Substitutions in a minibinder against an ABM domain-containing protein

The target is an ABM domain-containing protein from Mycobacteriaceae: MSTFAVLGALTCVPGVREQVLVLVDAHRTRSLVEPGTVQFEVLVPRHQEDTVYMYEVYADEHAFAAHVNGASLARVTEETAGMITTLVANSVTVIDVTGLAAGPT

The starting minibinder is: GMAEVTINGKKYEFEEEVVKKKLPKIQEEILKSGAFVFKFEVRMSDGSFFEIELFFVPSEESKKKAEEVAEKVVKILEEELEKLKKKR

Folding the sequences together gives this model.
């Protein structure tokens, strides 16, 4: 059993990132009460406009599947319709440097 | 006008009205599909675009899901286009 982590990136239509952030933060709040959502962070880069990142952690792939089939994602998808030009989502491994092989020497 | 729709590298053309109407549904279906690698792009005649890329852990089950959702997306657009044709 292992957690399932996702790194998401949205590119917003110019000028609407603040509106998107309100909707995505509400989605974050709703997601955090869904069974099996471990962590959900919404981030913005310090020196780029229009970009929103999400870092999500689920207890397992089943919890992630439930999240993507859930009412909150459907809602925020509809609420942000026309405000997003790009969505990229990537499953990721959380690195614990003590769990990585020490250097070859 | 006509939108250029690309699904996993395969190109289609659909009326922009049909594509705009179904984009939220298409996004929902792609996100919930369990597909591990999936790319959906739309380019409108005015140069605006919409794009989804998914990069999850590959498996034979996930690859099959990507094929199924690609077919479903095409079917969603074809059915809406047929409704438009029958109203003429």
């Amino acid at each position: 059993m292992s957690t399932f982590a996702v790194l998401g990136a949205l590119t917003c239509v110019p000028g609407v990132r603040e509106q998107v952030l309100v909707l995505v933060d509400a989605h974050r709040t709703r997601s955090l009460v869904e069974p099996g959502t471990v962590q959900f962070e919404v981030l913005v880069p310090r020196h780029q406009e229009d970009t929103v990142y999400m870092y999500e952690v689920y207890a397992d792939e089943h919890a992630f599947a439930a999240h993507v089939n859930g009412a909150s994602l459907a809602r925020v998808t509809e609420e942000t319709a026309g405000m997003i030009t790009t969505l990229v989502a990537n499953s990721v491994t959380v690195i614990d440097v003590t769990g990585l092989a020490a250097g070859p020497t | 006008g006509m939108a250029e729709v690309t699904i996993n590298g395969k190109k289609y053309e659909f009326e922009e009205e049909v594509v705009k109407k179904k984009l939220p549904k298409i996004q929902e279906e792609i996100l919930k599909s369990g597909a591990f690698v999936f790319k959906f792009e739309v380019r409108m005649s005015d140069g605006s675009f919409f794009e989804i890329e998914l990069f999850f852990v590959p498996s034979e089950e996930s690859k099959k899901k990507a094929e199924e959702v690609a077919e479903k997306v095409v079917k969603i657009l074809e059915e809406e286009l047929e409704k438009l044709k029958k109203k003429r």

All structures and binding effects here are computed rather than measured, and may be mistaken.

Could the binder substitutions Q27->E and E53->I cost it some of its grip on the target?

Result: Yes, the predicted grip loosens, and the starting design remains the incumbent, the best so far. Its helix residue Q27 rests against target T77, while its strand residue E53 touches target V88 and forms backbone hydrogen bonds with L87 and A89. The variant cannot be placed reliably on the target, so contacts cannot tell us which change hurts.

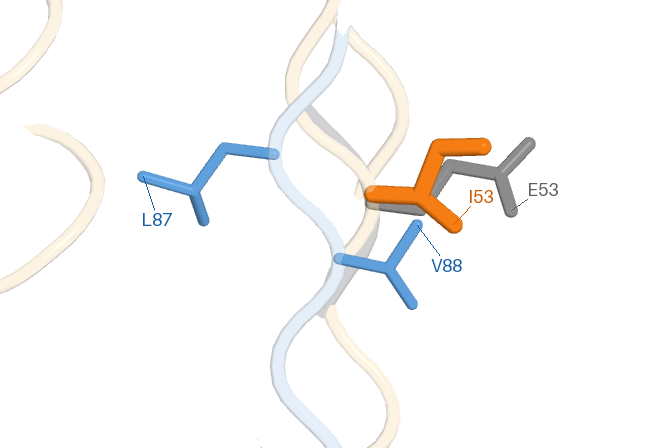
Binder E53->I is shown near target L87 and V88, with the old side chain gray, the new one orange and target residues blue. The close-ups each come from a single predicted structure, whose polar contacts are dashed; the text follows the consensus of the predictions, so the two can differ.

Are E28->Q and E51->L likely to make the binder stickier toward the target?

Result: Yes, it is predicted to be stickier, and both are carried forward. On the binder's helix, E28 only grazes target A74, whereas Q28 meets target T77 and hydrogen-bonds to E78. Removing a negative charge near that glutamate plausibly helps. Binder L51 keeps the backbone pairing with target T85 and L87 and the contact with T86, though binder I52 loses its packing against target L87.

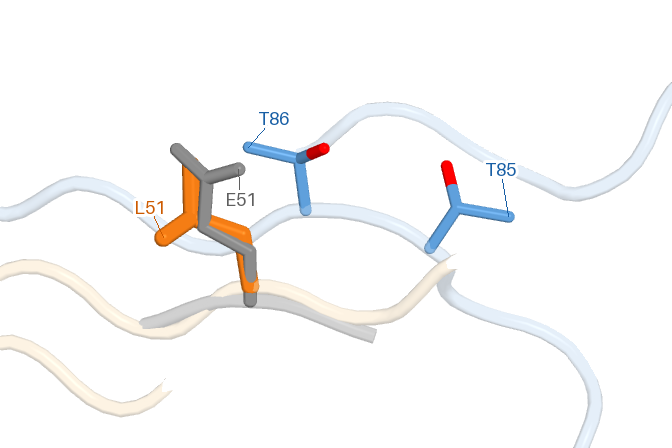
Binder E51->L is shown beside target T85 and T86.

Are L31->V and F56->I tolerated without loss of affinity?

Result: Yes, with computed affinity about unchanged, so the incumbent stays. The binder's helix position 31 trades target L87 for L73 and T77. In the binder's loop, F56 lies against target V6, F64, A89, N90 and S91; isoleucine holds much of this patch, exchanging V6 for F4. Binder F55 loses target V88. Both replacements are hydrophobic, which may explain the tolerance.

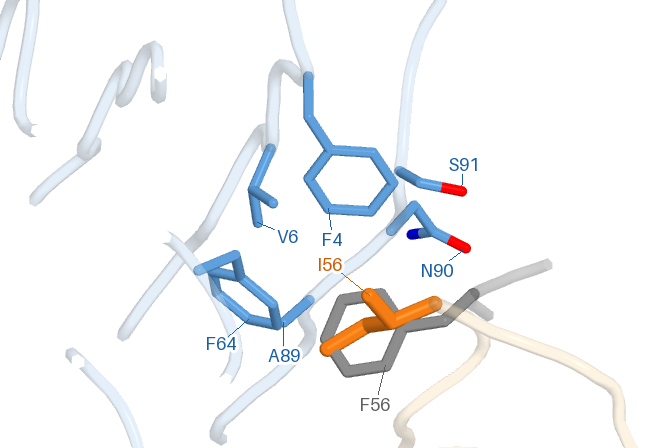
Binder F56->I is shown among target F4, V6, F64, A89, N90 and S91.

Might you tell me whether F49->I and F55->N make this a weaker binder?

Result: Not weaker; stronger, in fact, as modelled, and this becomes the incumbent. The binder's strand position 49 only skims the target either way. Binder N55 gives up the ring's contact with target V88, keeps the backbone pairing with A89 and S91, and adds hydrogen bonds to N90 and S91. A small amide seems suited to this polar spot. Binder L31 and F36 also gain contacts, so the credit may be shared.

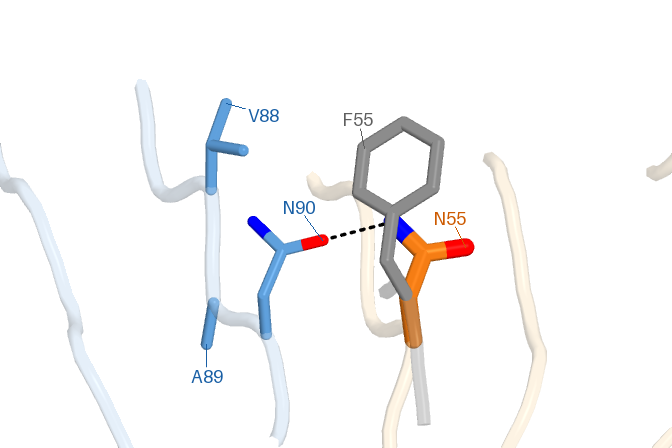
Binder F55->N is shown with target V88, A89 and N90.

Could N55->H and V57->K loosen the binder's grip?

Result: Yes, the predicted grip loosens greatly, and neither is kept. Binder H55 retains the backbone pairing but loses the hydrogen bond to target N90. In the binder's loop, V57 sits against target F4, whereas K57 merely brushes target E61 and S91. Binder F36 also loses target F64 and A65. Both polar and hydrophobic losses could contribute.

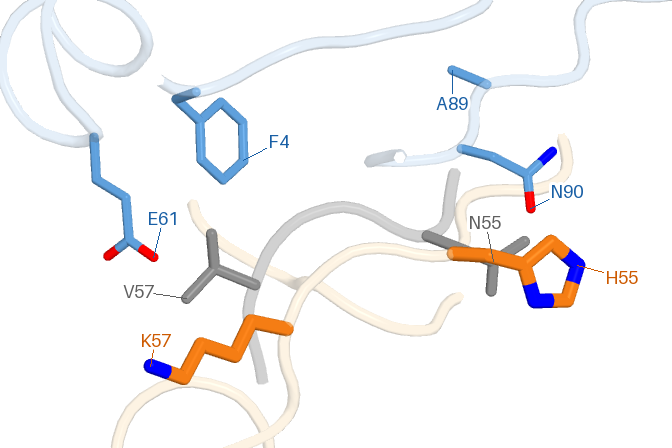
Binder N55->H and V57->K are shown with target F4, E61, A89 and N90.

Are Q27->G and L54->M likely to make the binder stickier?

Result: No, predicted binding is about the same, and the incumbent stands. Binder Q27 only grazes target T77 and I84 at this stage, and glycine makes no lasting contact. The binder's strand position 54 skims target A89 with either side chain. There is apparently little contact to lose.

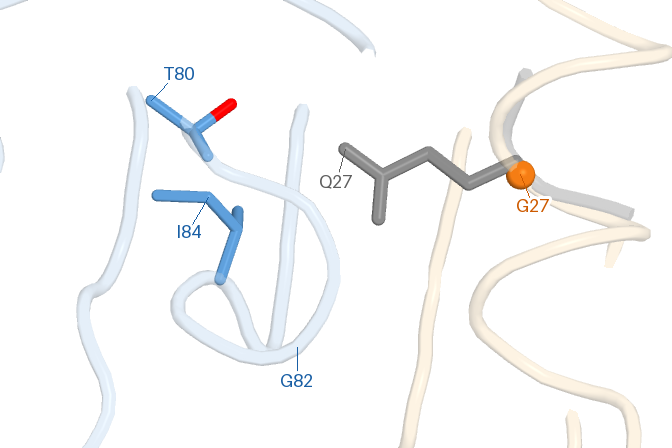
Binder Q27->G is shown near target T80, G82 and I84.

Can the binder take L31->R and N55->D without losing affinity?

Result: No, much of the computed affinity is lost, and both are dropped. Binder R31 still reaches target L87 and swaps T77 for L73, placing a charge between leucines. Binder D55, though nearly the shape of asparagine, keeps only its backbone pairing and loses target N90. Its side chain cannot donate a hydrogen bond as the amide can, which may matter, but either new charge could be responsible.

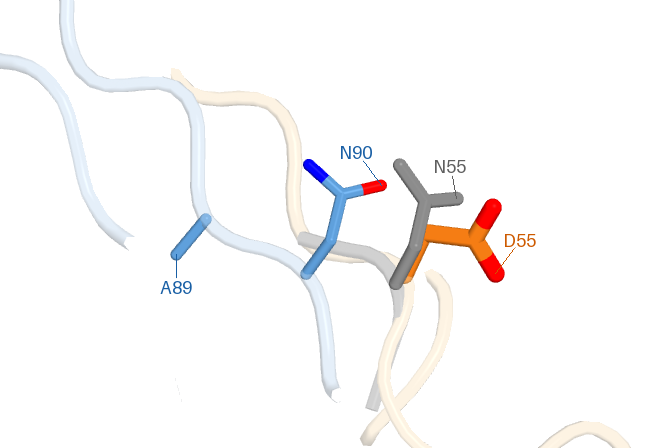
Binder N55->D is shown beside target A89 and N90.

I wonder, would F50->L and F56->R make this a weaker binder?

Result: Yes, it is predicted to be far weaker, so the incumbent remains. Binder F50 ordinarily lies against target T85, and binder F56 covers the hydrophobic patch at target V6, F64 and A89. The variant has no trustworthy bound arrangement, so we can only suspect that charged arginine suits that patch poorly.

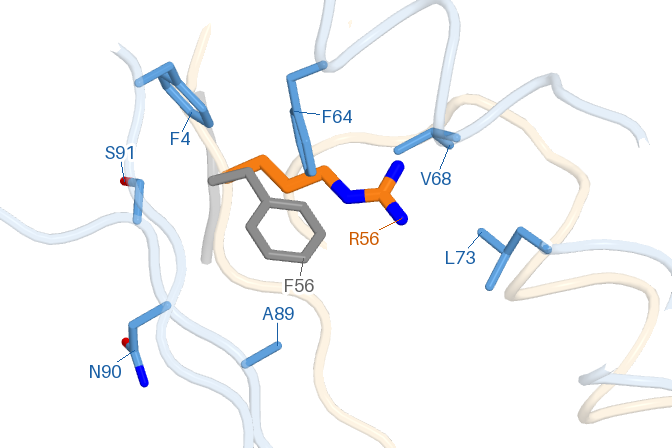
Binder F56->R, laid onto the earlier design's pose, is shown near target F4, F64, V68, L73, A89, N90 and S91.

Could Q28->E and F56->P cost the binder some grip?

Result: Yes, the modelled grip loosens sharply, and neither is retained. Again the variant finds no dependable placement. Binder Q28, which touches target T77, regains a negative charge near target E78. Proline at binder position 56 removes the ring from the hydrophobic patch and restricts the backbone just beyond the paired strand. Either could be costly.

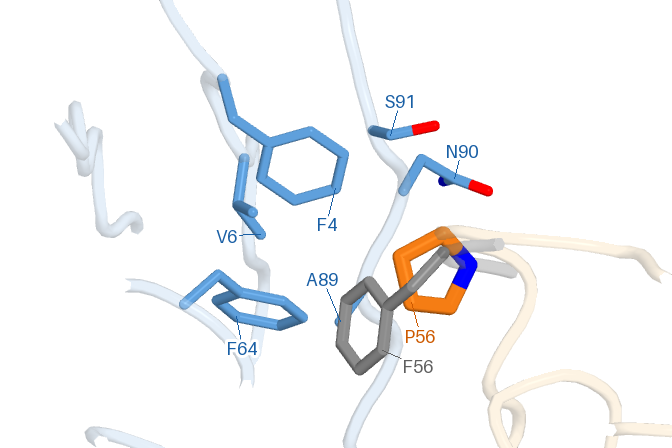
Binder F56->P is shown with target F4, V6, F64, A89, N90 and S91.

Should we expect Q28->R and N55->Q to make the binder stickier?

Result: No, it is predicted to be less sticky, and the incumbent holds. Binder R28 keeps target T77 and forms a salt bridge with E78. Binder Q55, however, loses target N90 and retains only the backbone pairing. Glutamine carries the same amide one carbon farther out, which suggests that reach matters. A new salt bridge does not guarantee a net gain.

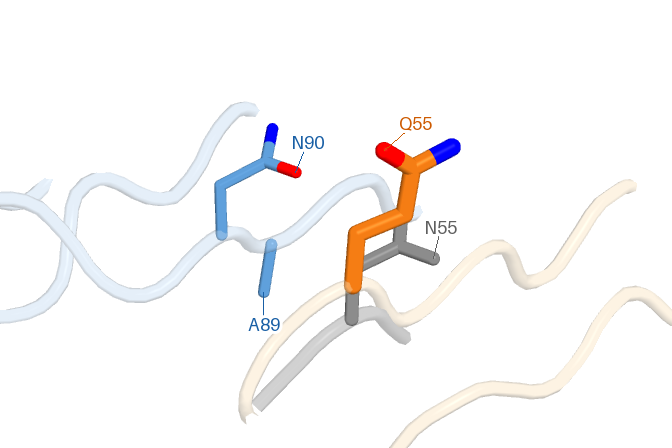
Binder N55->Q is shown beside target A89 and N90.

Are P24->M and F56->I tolerated with affinity intact?

Result: No, predicted affinity falls, and both are set aside. The binder's helix position 24 touches target A81 either way. Binder I56 keeps target F64 and A89 and gains F4 but loses V6 and N90, while binder N55 loses a hydrogen bond to target S91. The same isoleucine is tolerated in the third round, so either its surroundings matter or the methionine carries the cost.

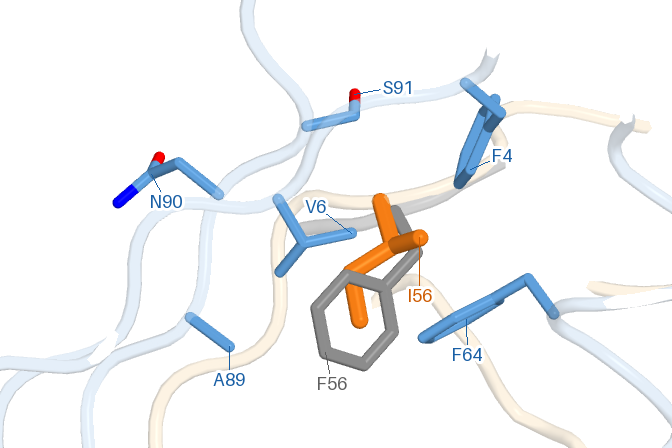
Binder F56->I is shown against target F4, V6, F64, A89, N90 and S91.

Would you say that L51->Y and F56->K weaken the binder?

Result: Yes, computed binding is far weaker, and the incumbent is unchanged. Binder Y51 preserves leucine's backbone pairing and its contact with target T86. Binder K56 gives up the hydrophobic patch, barely reaching target F64 and S91, and binder F36 loses target A65 and V68. The contacts point toward lysine, although this round does not isolate it.

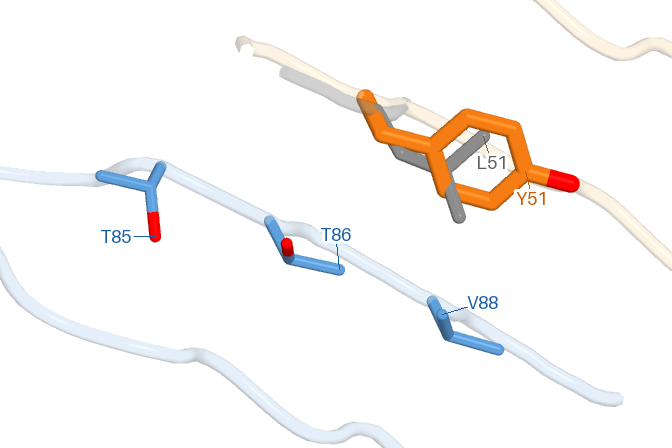
Binder L51->Y is shown with target T85, T86 and V88.

Could P24->A and F36->Y take away some of the binder's grip?

Result: No, the predicted grip stays much as before, and the incumbent keeps its place. Binder A24 only brushes target A81, where proline sits snugly. In a binder loop, Y36 keeps target F64 but lets go of A65 and V68. These lost contacts seem to count for little.

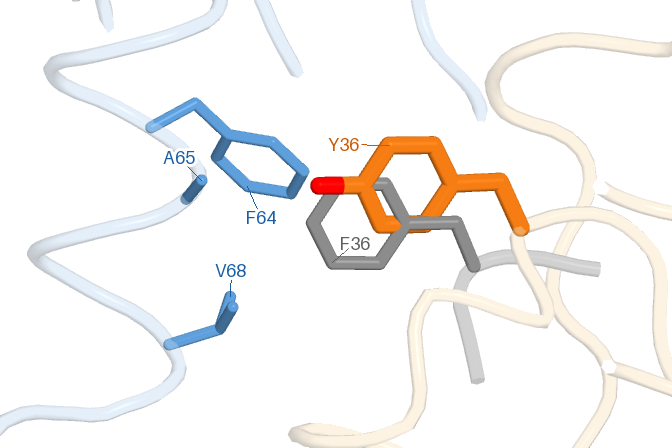
Binder F36->Y is shown near target F64, A65 and V68.

Are R43->K and F50->Y likely to make the binder stickier?

Result: Yes, it is modelled as stickier, and both enter the incumbent. The binder's strand position 43 makes no sustained target contact before or after, and Y50 rests on target T85 just as phenylalanine does. Elsewhere, binder Q27 gains a hydrogen bond to the backbone of target I84. That may help, but contacts at the substituted positions do not explain the gain.

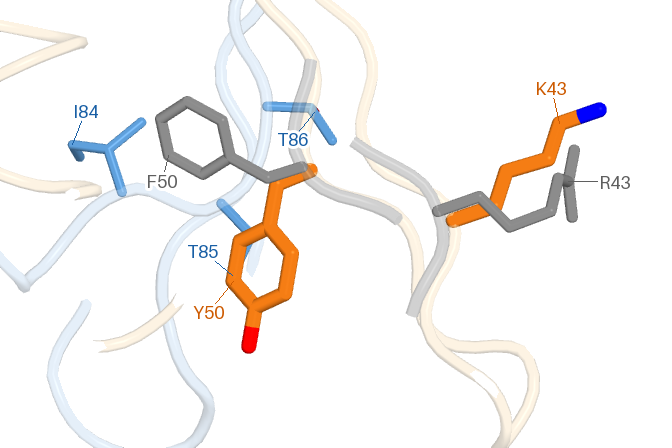
Binder F50->Y and R43->K are shown with target I84, T85 and T86.

Does the binder tolerate Y50->F and N55->H without loss of affinity?

Result: No, predicted affinity drops steeply, and neither is adopted. Binder F50 touches target I84 as well as T85, but the hydrogen bond from binder Q27 to target I84 disappears. Binder H55 again touches target N90 without hydrogen-bonding to it. Histidine now appears in two large losses, which implicates it, though reversing the tyrosine may contribute.

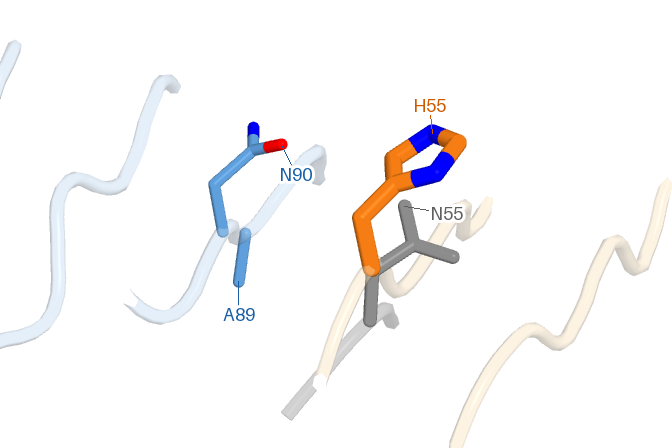
Binder N55->H is shown beside target A89 and N90.

May I ask whether F36->L and I49->Y make this a weaker binder?

Result: Not weaker; it is predicted to be stronger, and both are kept. The binder's position 36 shifts from target A65 and V68 to F64. Binder Y49 settles against target T86, which isoleucine only grazes, and binder K32 gains target A74. Tyrosine's longer reach and leucine's fit against the aromatic ring may both help.

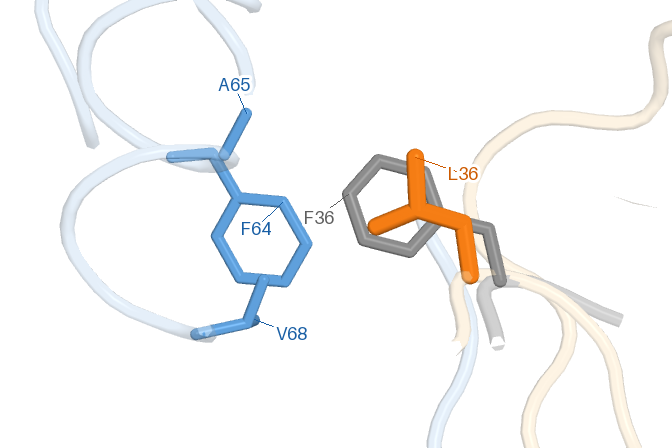
Binder F36->L is shown with target F64, A65 and V68.

The best design overall carries E28->Q, F36->L, R43->K, F49->Y, F50->Y, E51->L and F55->N. It is predicted to bind far better than the start, through a confidently modelled interface.

Its sequence is: GMAEVTINGKKYEFEEEVVKKKLPKIQQEILKSGALVFKFEVKMSDGSYYLIELNFVPSEESKKKAEEVAEKVVKILEEELEKLKKKR

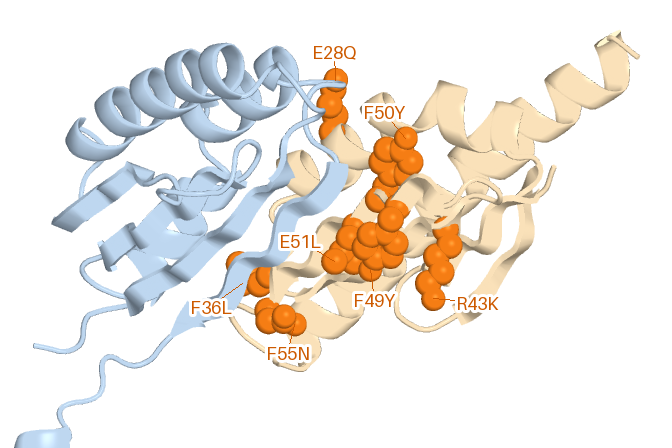
The whole final complex is shown with the target pale blue, the binder pale orange and side chains that differ from the start as orange spheres.

What, then, does this target want from a binder? The predictions favor a strand whose positions 51, 53 and 55 pair, backbone to backbone, with target T85, L87, A89 and S91. Along that binder strand they favor tyrosines at 49 and 50 against the target's threonines, leucine at 51, and especially asparagine at 55, whose short, neutral side chain appears to suit target N90. Just beyond it, they favor hydrophobic binder residues: phenylalanine at 56 over target V6, F64 and A89, and valine at 57 against target F4.

On the binder's helix, the predictions favor neutral glutamine at 28 near target T77 and E78, and a hydrophobic residue at 31 near target T77 and L87. Binder Q27 bonds to the backbone of target I84, binder K32 forms a salt bridge with target E78, and the binder's loop residue L36 meets target F64.

The predictions disfavor designs with arginine, lysine or proline at binder position 56, with histidine, aspartate or glutamine at 55, or with a positive charge at 31 or 57. Because substitutions always arrive in pairs, each preference is an inference, best supported at 55 and 56, where the pattern recurs with different partners.